User: I want to learn what makes a binder better against one target, a transporter protein from Variovorax. Here are the two chains to start from.
Target: MNPDIQLRHDVFAQLKWDPAVNGCDVDVCVKDGVVTLRGQVIDEARRAAVERAARRTEGLTMLLNRLIVMPSPQDAPASTPAGAHSS
Starting binder: SEKLEKLAKIFEKIIENDSDEDLEELESAFRDDDEDDDEMNAIFRLFIRAAYAALGDDGETLSSASFEALKRRNSRLLSLFDRLIRRRLKKQ

Co-folded model of the target and the binder:
């Protein structure tokens, strides 16, 4: 029995359970009891929600959140280029 | 618990044999608007474990491609869970 495989399925189940995050394209990797989340999300709220959903998993001890915030160009509040009004 | 053990056996049967009778039995177990979120979460976890075990997924990473394979083989079960998840969105 490989407990990493079971933990991976459990974490993935939590990510697909939560309607706030189940549409996110998240890869779940588990090795030696360490859960790593990778993928892209549209904002920090989604990134935090994915981690929160993953932490719902029983038996989770170590979580590495490697999700990258990658907002849609049309939906992101664009950072104003710093040079627009700087001194 | 005895309910979760019974449901796990039903999931195994449906995943191995696409049976209308077993799907109807499973759906009747969710007939109420029972909002015990922890119980439904545990049931979904059992489904995911059983479905990926049947696919033979034993790699280090579980990805969207793996989930698409699960969807292709278990579309009726996933439609049921999608309906249950949508019901929870409306129930706030």
């Amino acid at each position: 029995m490989n407990p990493d495989i079971q933990l991976r399925h459990d974490v993935f189940a939590q990510l697909k359970w939560d309607p706030a995050v189940n549409g996110c394209d998240v890869d779940v990797c588990v090795k030696d009891g360490v859960v790593t989340l990778r993928g892209q999300v549209i904002d920090e709220a989604r990134r935090a929600a994915v981690e929160r959903a993953a932490r719902r998993t029983e038996g989770l001890t170590m979580l590495l959140n490697r999700l990258i915030v990658m907002p849609s160009p049309q939906d992101a509040p664009a950072s104003t280029p710093a040079g627009a009004h700087s001194s | 618990s005895e309910k979760l053990e019974k449901l796990a056996k039903i999931f195994e049967k449906i995943i191995e044999n696409d049976s209308d009778e077993d799907l109807e039995e499973l759906e009747s177990a969710f007939r109420d608007d029972d909002e015990d979120d922890d119980e439904m979460n545990a049931i979904f976890r059992l489904f995911i474990r059983a479905a990926y075990a049947a696919l033979g997924d034993d790699g280090e990473t579980l990805s969207s491609a793996s989930f698409e394979a699960l969807k292709r083989r278990n579309s009726r079960l996933l439609s049921l869970f999608d309906r249950l998840i949508r019901r929870r969105l409306k129930k706030q």
How does the starting design sit?

Advisor: It is a 92-residue minibinder that holds the target mostly with helix 3, the loop after it, and helix 4. On helix 3, M40, N41 and F44 pack on the target's W17, and N41 also hydrogen-bonds to Q14. Further along, I48 and Y52 pack against H9, with Y52 also reaching F12, while R49 forms a salt bridge with D10. In the loop, D57 pairs with the target's R8, L62 packs on R8, H9 and F12, and the backbones of E60 and L62 hydrogen-bond to those of V30 and V28. On helix 4, S64 hydrogen-bonds to D25, F67 packs on F12 and K16, and L89 rests on P19. Keep in mind that the structures and the outcomes are all computed: they say how good an interface looks to a model, and no experiment backs them.

User: The first step makes two mutations, R49L and L62E. What do they replace?

Advisor: R49 packs on the target's Q6 and bridges to D10. L62 sits in the loop against R8, H9 and F12, and its backbone pairs with V28. With both changed, predicted binding is greatly reduced, so the starting design remains the current lead. The model no longer finds a dependable placement for the binder. Probably the swap costs a positive charge facing D10 and a greasy side chain beside F12, but this step can't say which loss matters more.

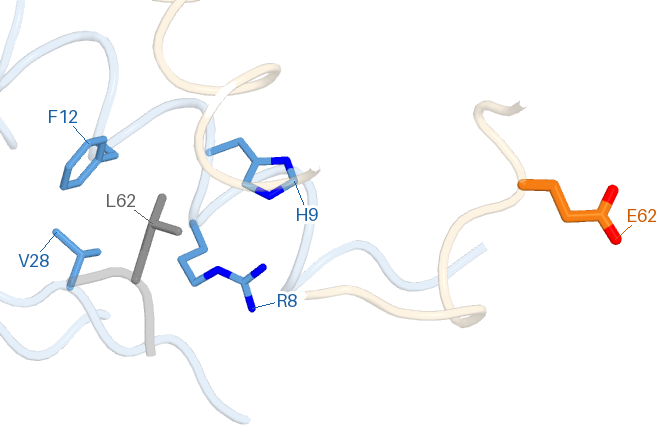
L62E laid onto the earlier design's pose, with the old side chain gray, the new one orange, and the target's R8, H9, F12 and V28 blue. Dashes in these pictures mark polar contacts in a single prediction; some don't hold up in repeat predictions, and the text doesn't count them.

User: Next, on the starting design, N41L and R88W. Does a greasier residue help near W17?

Advisor: N41 packs on W17 and hydrogen-bonds to Q14; R88, on helix 4, has no steady contact with the target. The variant ranks far lower, and the current lead stays. Again no reliable pose emerges. Leucine can pack but can't hydrogen-bond to Q14 through its side chain, which may be part of the problem. R88W came along with it, so the blame stays shared.

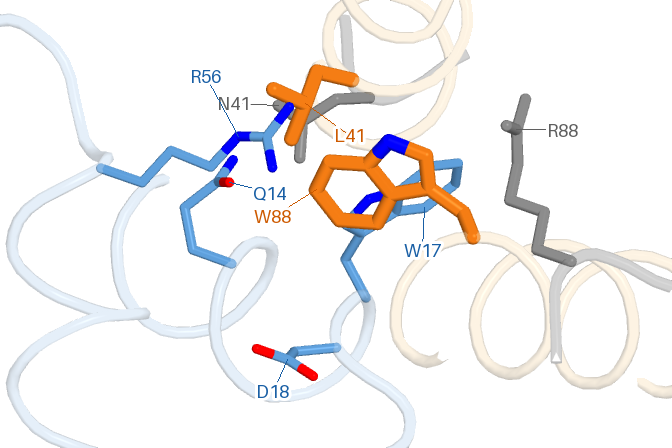
N41L and R88W laid onto the earlier pose, near the target's Q14, W17, D18 and R56.

User: The following step tries L62S with R88E. Is a small polar residue tolerated in the loop?

Advisor: L62 is the residue packed on the target's R8, H9 and F12, and R88 again starts without a steady contact. The modelled interaction gets much weaker, and the lead is unchanged. The predicted docking falls apart. Serine is too small and polar to replace leucine's packing on F12, a likely contributor, though R88E reverses a charge at the same time.

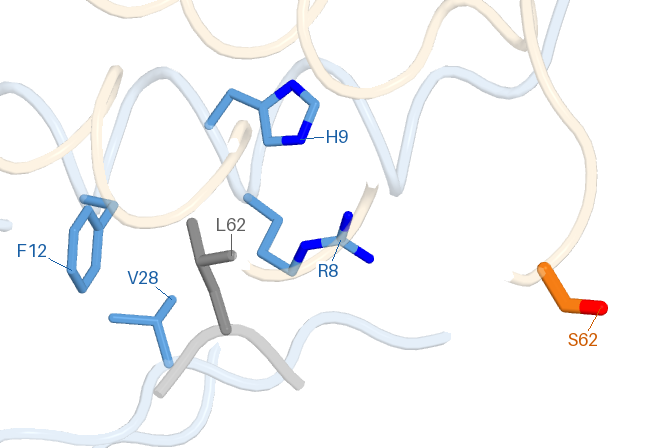
L62S laid onto the earlier pose, with the target's R8, H9, F12 and V28.

User: Now a single mutation next door, S63L. What is S63 doing?

Advisor: Very little: it sits in the loop and only grazes the target's F12 and D27. Even so, S63L is predicted to bind far more weakly, and the starting design is kept. The model can't place this variant with confidence. Leucine is much bulkier than serine, so crowding where the loop meets the target is a reasonable guess.

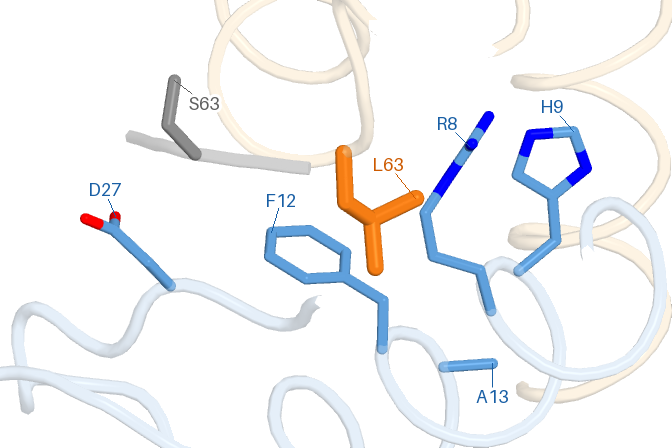
S63L laid onto the earlier pose, with the target's R8, H9, F12, A13 and D27.

User: The next step pairs R49V with F67W. Can valine stand in for that arginine?

Advisor: R49 packs on the target's Q6 and bridges to D10, while F67, on helix 4, packs on F12 and K16. Predicted binding drops sharply, and the lead holds. No trustworthy interface is left to read. Valine is uncharged, so the attraction to D10 is gone, which probably hurts. Whether the larger ring of F67W also does harm can't be separated here.

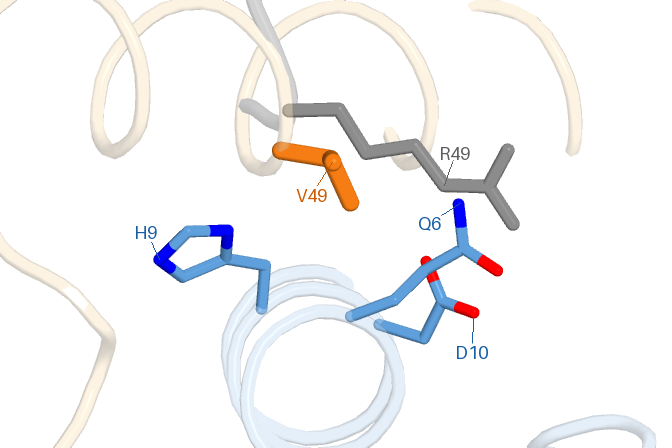
R49V laid onto the earlier pose, with the target's Q6, H9 and D10.

User: R88M comes alone this time. R88 touches nothing steadily, so does it matter?

Advisor: It has no steady target contact on helix 4, yet the variant ranks far lower and isn't carried forward. The binder loses its confident placement. The contacts don't explain this, and it would be a stretch to invent a role for R88 at the interface.

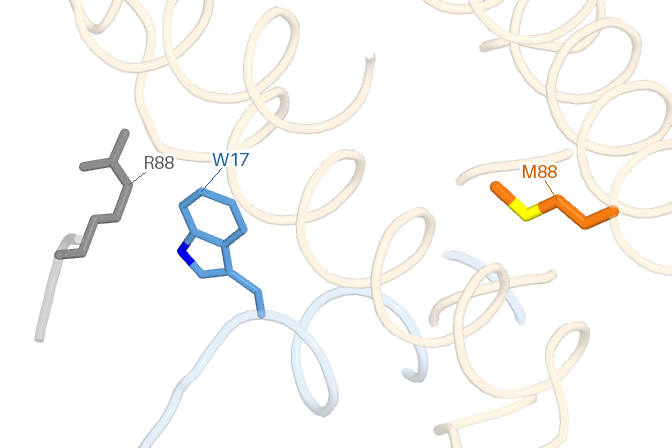
R88M laid onto the earlier pose, near the target's W17.

User: And R49M alone? Methionine is long and flexible, so it might keep some packing.

Advisor: It might, but the old arginine offers both packing on Q6 and a salt bridge with D10. Predicted binding is much reduced, and the starting design still leads. No dependable contacts can be read for M49. With nothing else changed, this is clearer evidence about R49: a long side chain without the positive charge does not seem to be enough.

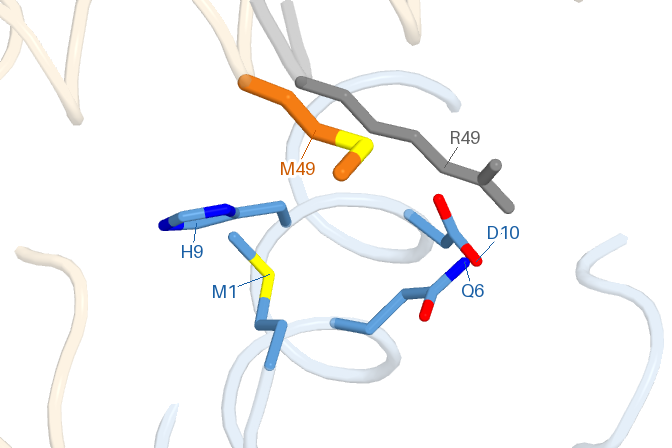
R49M beside the target's M1, Q6, H9 and D10.

User: The next step combines D38F on helix 3 with I85V on helix 4. What do those two touch?

Advisor: D38 has no steady contact, and I85 only brushes the target's W17. The pair is predicted to bind far more weakly, and the lead stays put. The model fails to settle on a pose. Such faint starting contacts don't account for so large a drop, and the two mutations can't be told apart.

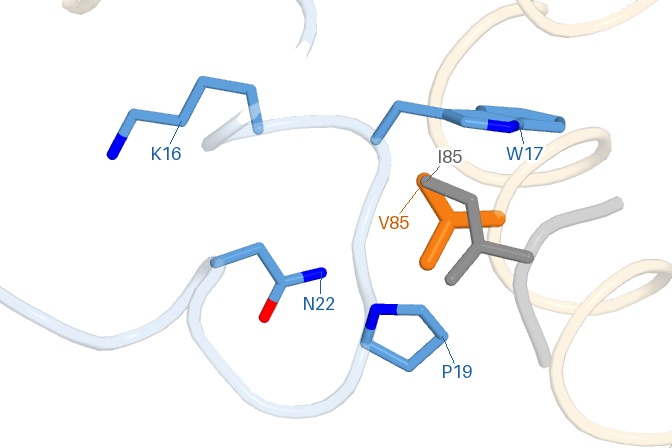
I85V near the target's K16, W17, P19 and N22.

User: Then D37E with F44Y. Both look conservative.

Advisor: They do. D37 barely meets W17, while F44 packs on the target's A13, K16 and W17 from the middle of helix 3. The result is still a large fall in rank, with the starting design kept. The interface is no longer confidently predicted. Tyrosine adds a polar hydroxyl to a ring that was packed closely, which may not suit that spot, but D37E changed too.

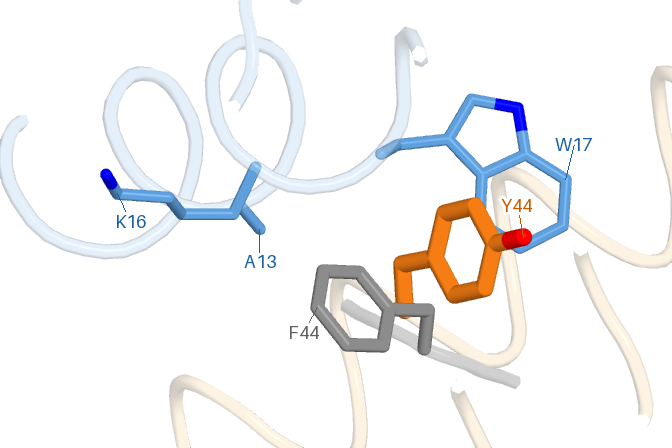
F44Y laid onto the earlier pose, with the target's A13, K16 and W17.

User: Now three mutations together: N41R, I85Q and K91R. Isn't an arginine risky near R56?

Advisor: It's a fair worry. N41 packs on W17 and hydrogen-bonds to Q14, I85 only brushes W17, and K91 has no steady contact. Predicted binding is improved, and this triple mutant becomes the current lead. R41 still packs on W17, though it lies close to the like-charged R56. Q85 now packs on W17 and its side chain hydrogen-bonds to W17's backbone, while L89 loses its packing on P19. The new polar contact from Q85 is a plausible benefit, but the three mutations are not separated.

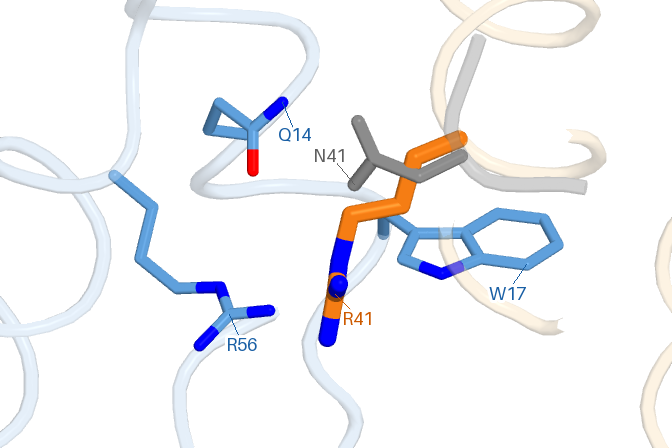
N41R with the target's Q14, W17 and R56.

User: On that new lead, D37A and S64A. What does S64 contribute?

Advisor: At the start of helix 4, S64 packs on the target's D25 and hydrogen-bonds to it, and its backbone hydrogen-bonds to D27. D37 barely meets W17. This variant ranks lower, a plain loss rather than a collapse, so the triple mutant remains the lead. A64 keeps the packing and the backbone bond but loses the hydrogen bond to D25, the likeliest cost. R41 gains packing on Q14, evidently not enough to compensate. D37A may also play a part.

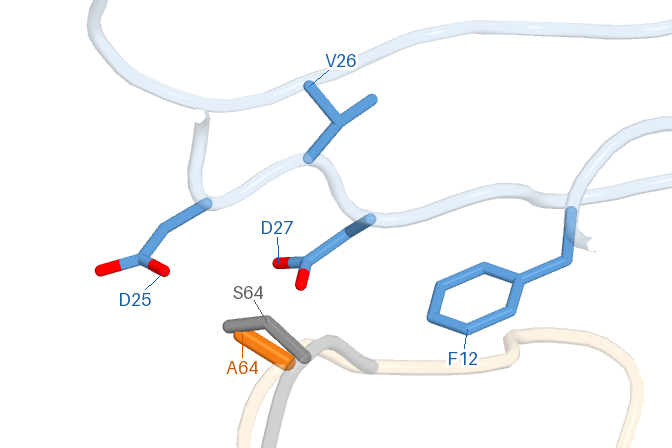
S64A with the target's F12, D25, V26 and D27.

User: Next, D37V with R49D, which puts a negative charge where R49 was.

Advisor: R49 is still the residue bridging to the target's D10, and D37 still only grazes W17. The modelled interaction becomes much weaker, and the lead doesn't change. No confident placement survives. An aspartate facing D10 should repel it, in keeping with the earlier failures at R49, though D37V is mixed in.

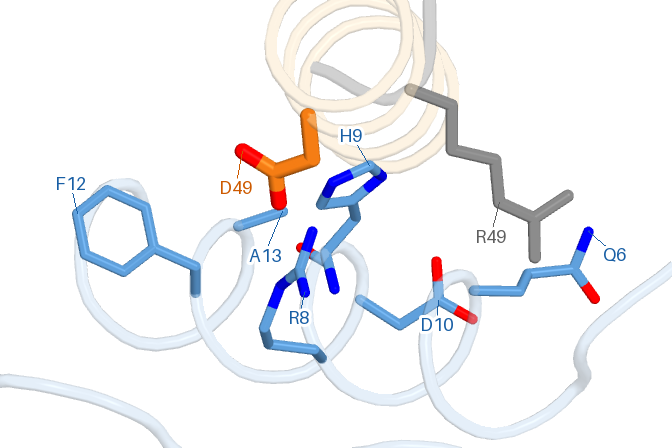
R49D laid onto the earlier pose, with the target's Q6, R8, H9, D10, F12 and A13.

User: What about R45W, on its own?

Advisor: R45, on helix 3, packs on the target's D10. Replacing it with tryptophan sharply reduces predicted binding, and the triple mutant stays in front. The model loses the pose. A wide aromatic ring may simply be too bulky for this part of the helix.

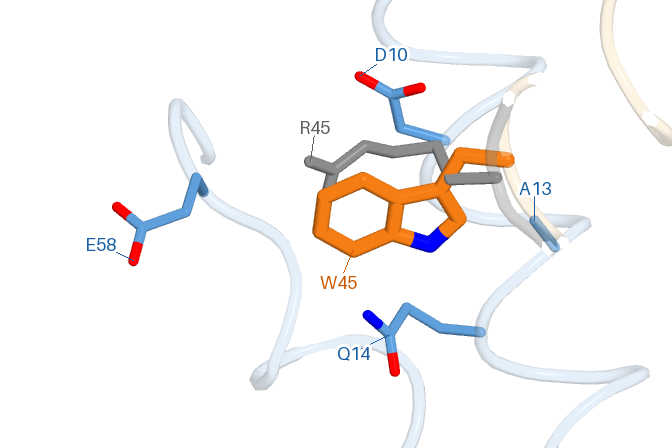
R45W with the target's D10, A13, Q14 and E58.

User: L62E returns, now alone and on the current lead. Does the newer background rescue it?

Advisor: L62 still packs on R8, H9 and F12, with its backbone bonded to V28. L62E ranks far lower here too, and is dropped. Once more there is no reliable interface. This isolates the mutation: a charged side chain appears unable to replace leucine's greasy packing on F12, even with R8 nearby.

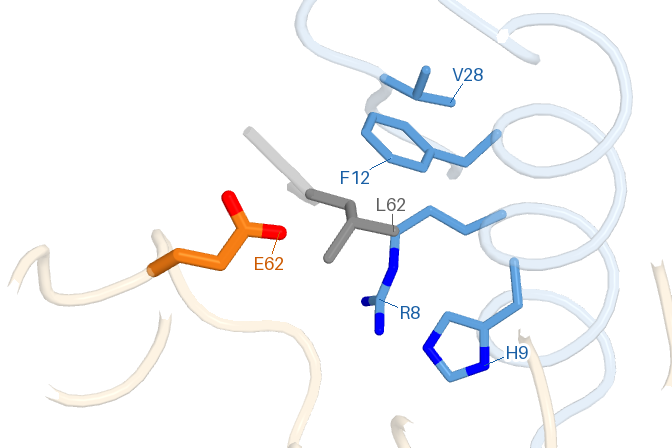
L62E laid onto the current lead's pose, with the target's R8, H9, F12 and V28.

User: Then Y52F with E60D. One loses a hydroxyl, the other shortens an acid.

Advisor: Y52 packs on the target's H9 and F12. E60 pairs backbone to backbone with V30 and, in this lead, also bridges to K31. The new version is predicted to bind more tightly and becomes the current lead. F52 keeps the same packing, and D60 keeps the backbone pairing but loses the salt bridge. R41 gains a hydrogen bond to Q14. That gain may help, but the contacts don't show which mutation deserves the credit.

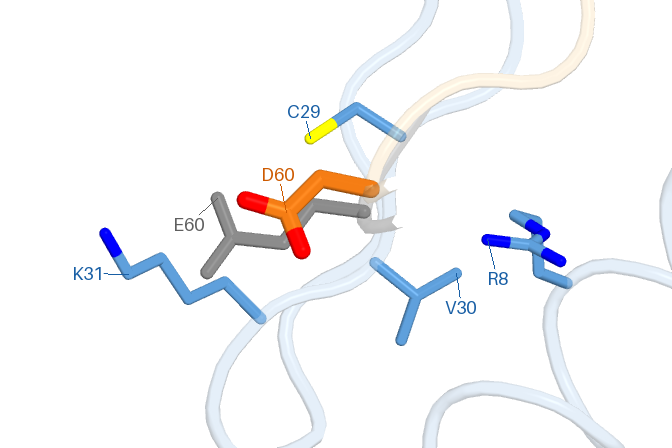
E60D with the target's R8, C29, V30 and K31.

User: On this lead, R45A. Doesn't that throw away contact with D10?

Advisor: Most of it, since R45 packs on D10. Yet predicted binding is improved, and R45A is carried forward as the new lead. A45 only skims D10 and A13, and R41 loses its hydrogen bond to Q14. Fewer contacts and a better rank don't fit together neatly, so the listed contacts leave this gain unexplained.

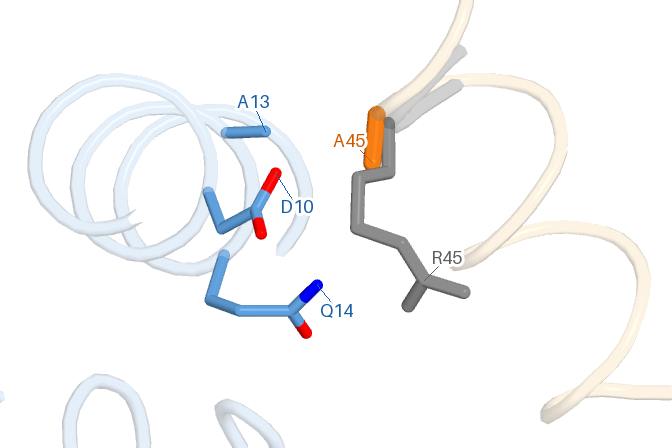
R45A with the target's D10, A13 and Q14.

User: Next, D38R with D82G. Neither residue seems to be at the interface.

Advisor: Right, neither has a steady target contact. The pair ranks higher than the current lead and replaces it. R38 now lightly touches the target's E58, and G82 still touches nothing. Opposite charges at R38 and E58 could help a little, but so faint a contact is thin evidence, and D82G is not tested separately.

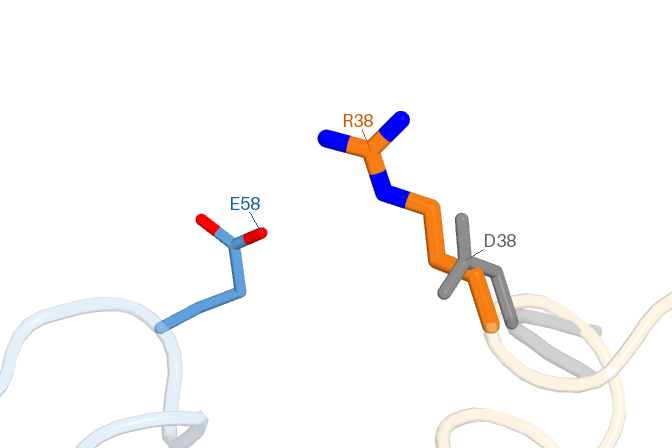
D38R near the target's E58.

User: So which design comes out best overall?

Advisor: That one, which carries N41R, I85Q, K91R, Y52F, E60D, R45A, D38R and D82G. It ranks far above the starting design, with a confidently predicted interface.
Final binder: SEKLEKLAKIFEKIIENDSDEDLEELESAFRDDDEDDREMRAIFALFIRAAFAALGDDGDTLSSASFEALKRRNSRLLSLFGRLQRRRLKRQ

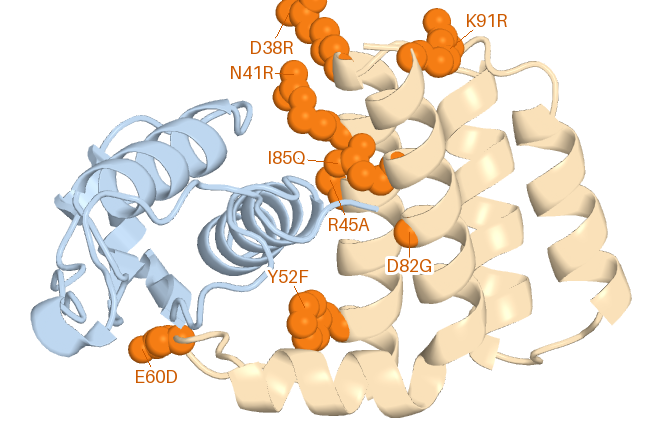
The whole final complex, target pale blue and binder pale orange, with side chains that differ from the start as orange spheres.

User: What does this target want from a binder, then?

Advisor: The predictions favor a greasy core with a few well-placed polar contacts. Around the target's W17, they favor M40, F44 and F81 for packing, with R41 and Q85 adding polar character. Around H9 and F12, they favor nonpolar side chains at I48, F52 and L62, with F67 covering F12 and K16. L62 is the firmest of these lessons: glutamate fails there even alone, and serine fails in company.

Facing D10, position 49 should stay arginine. Methionine alone fails, and leucine, valine and aspartate fail in combinations. Nearby position 45 is different: alanine is favored over arginine, and tryptophan is strongly disfavored. At the loop, keep S63 small, and keep the backbone pairings of D60 with V30 and L62 with V28. S64 is worth keeping for its bond to D25, though its loss was only tested alongside D37A.

Avoid bulk at S63 and R45, and charge at L62. Leave R88 alone as well: every replacement tried there falls badly, including methionine by itself, for reasons the contacts don't reveal.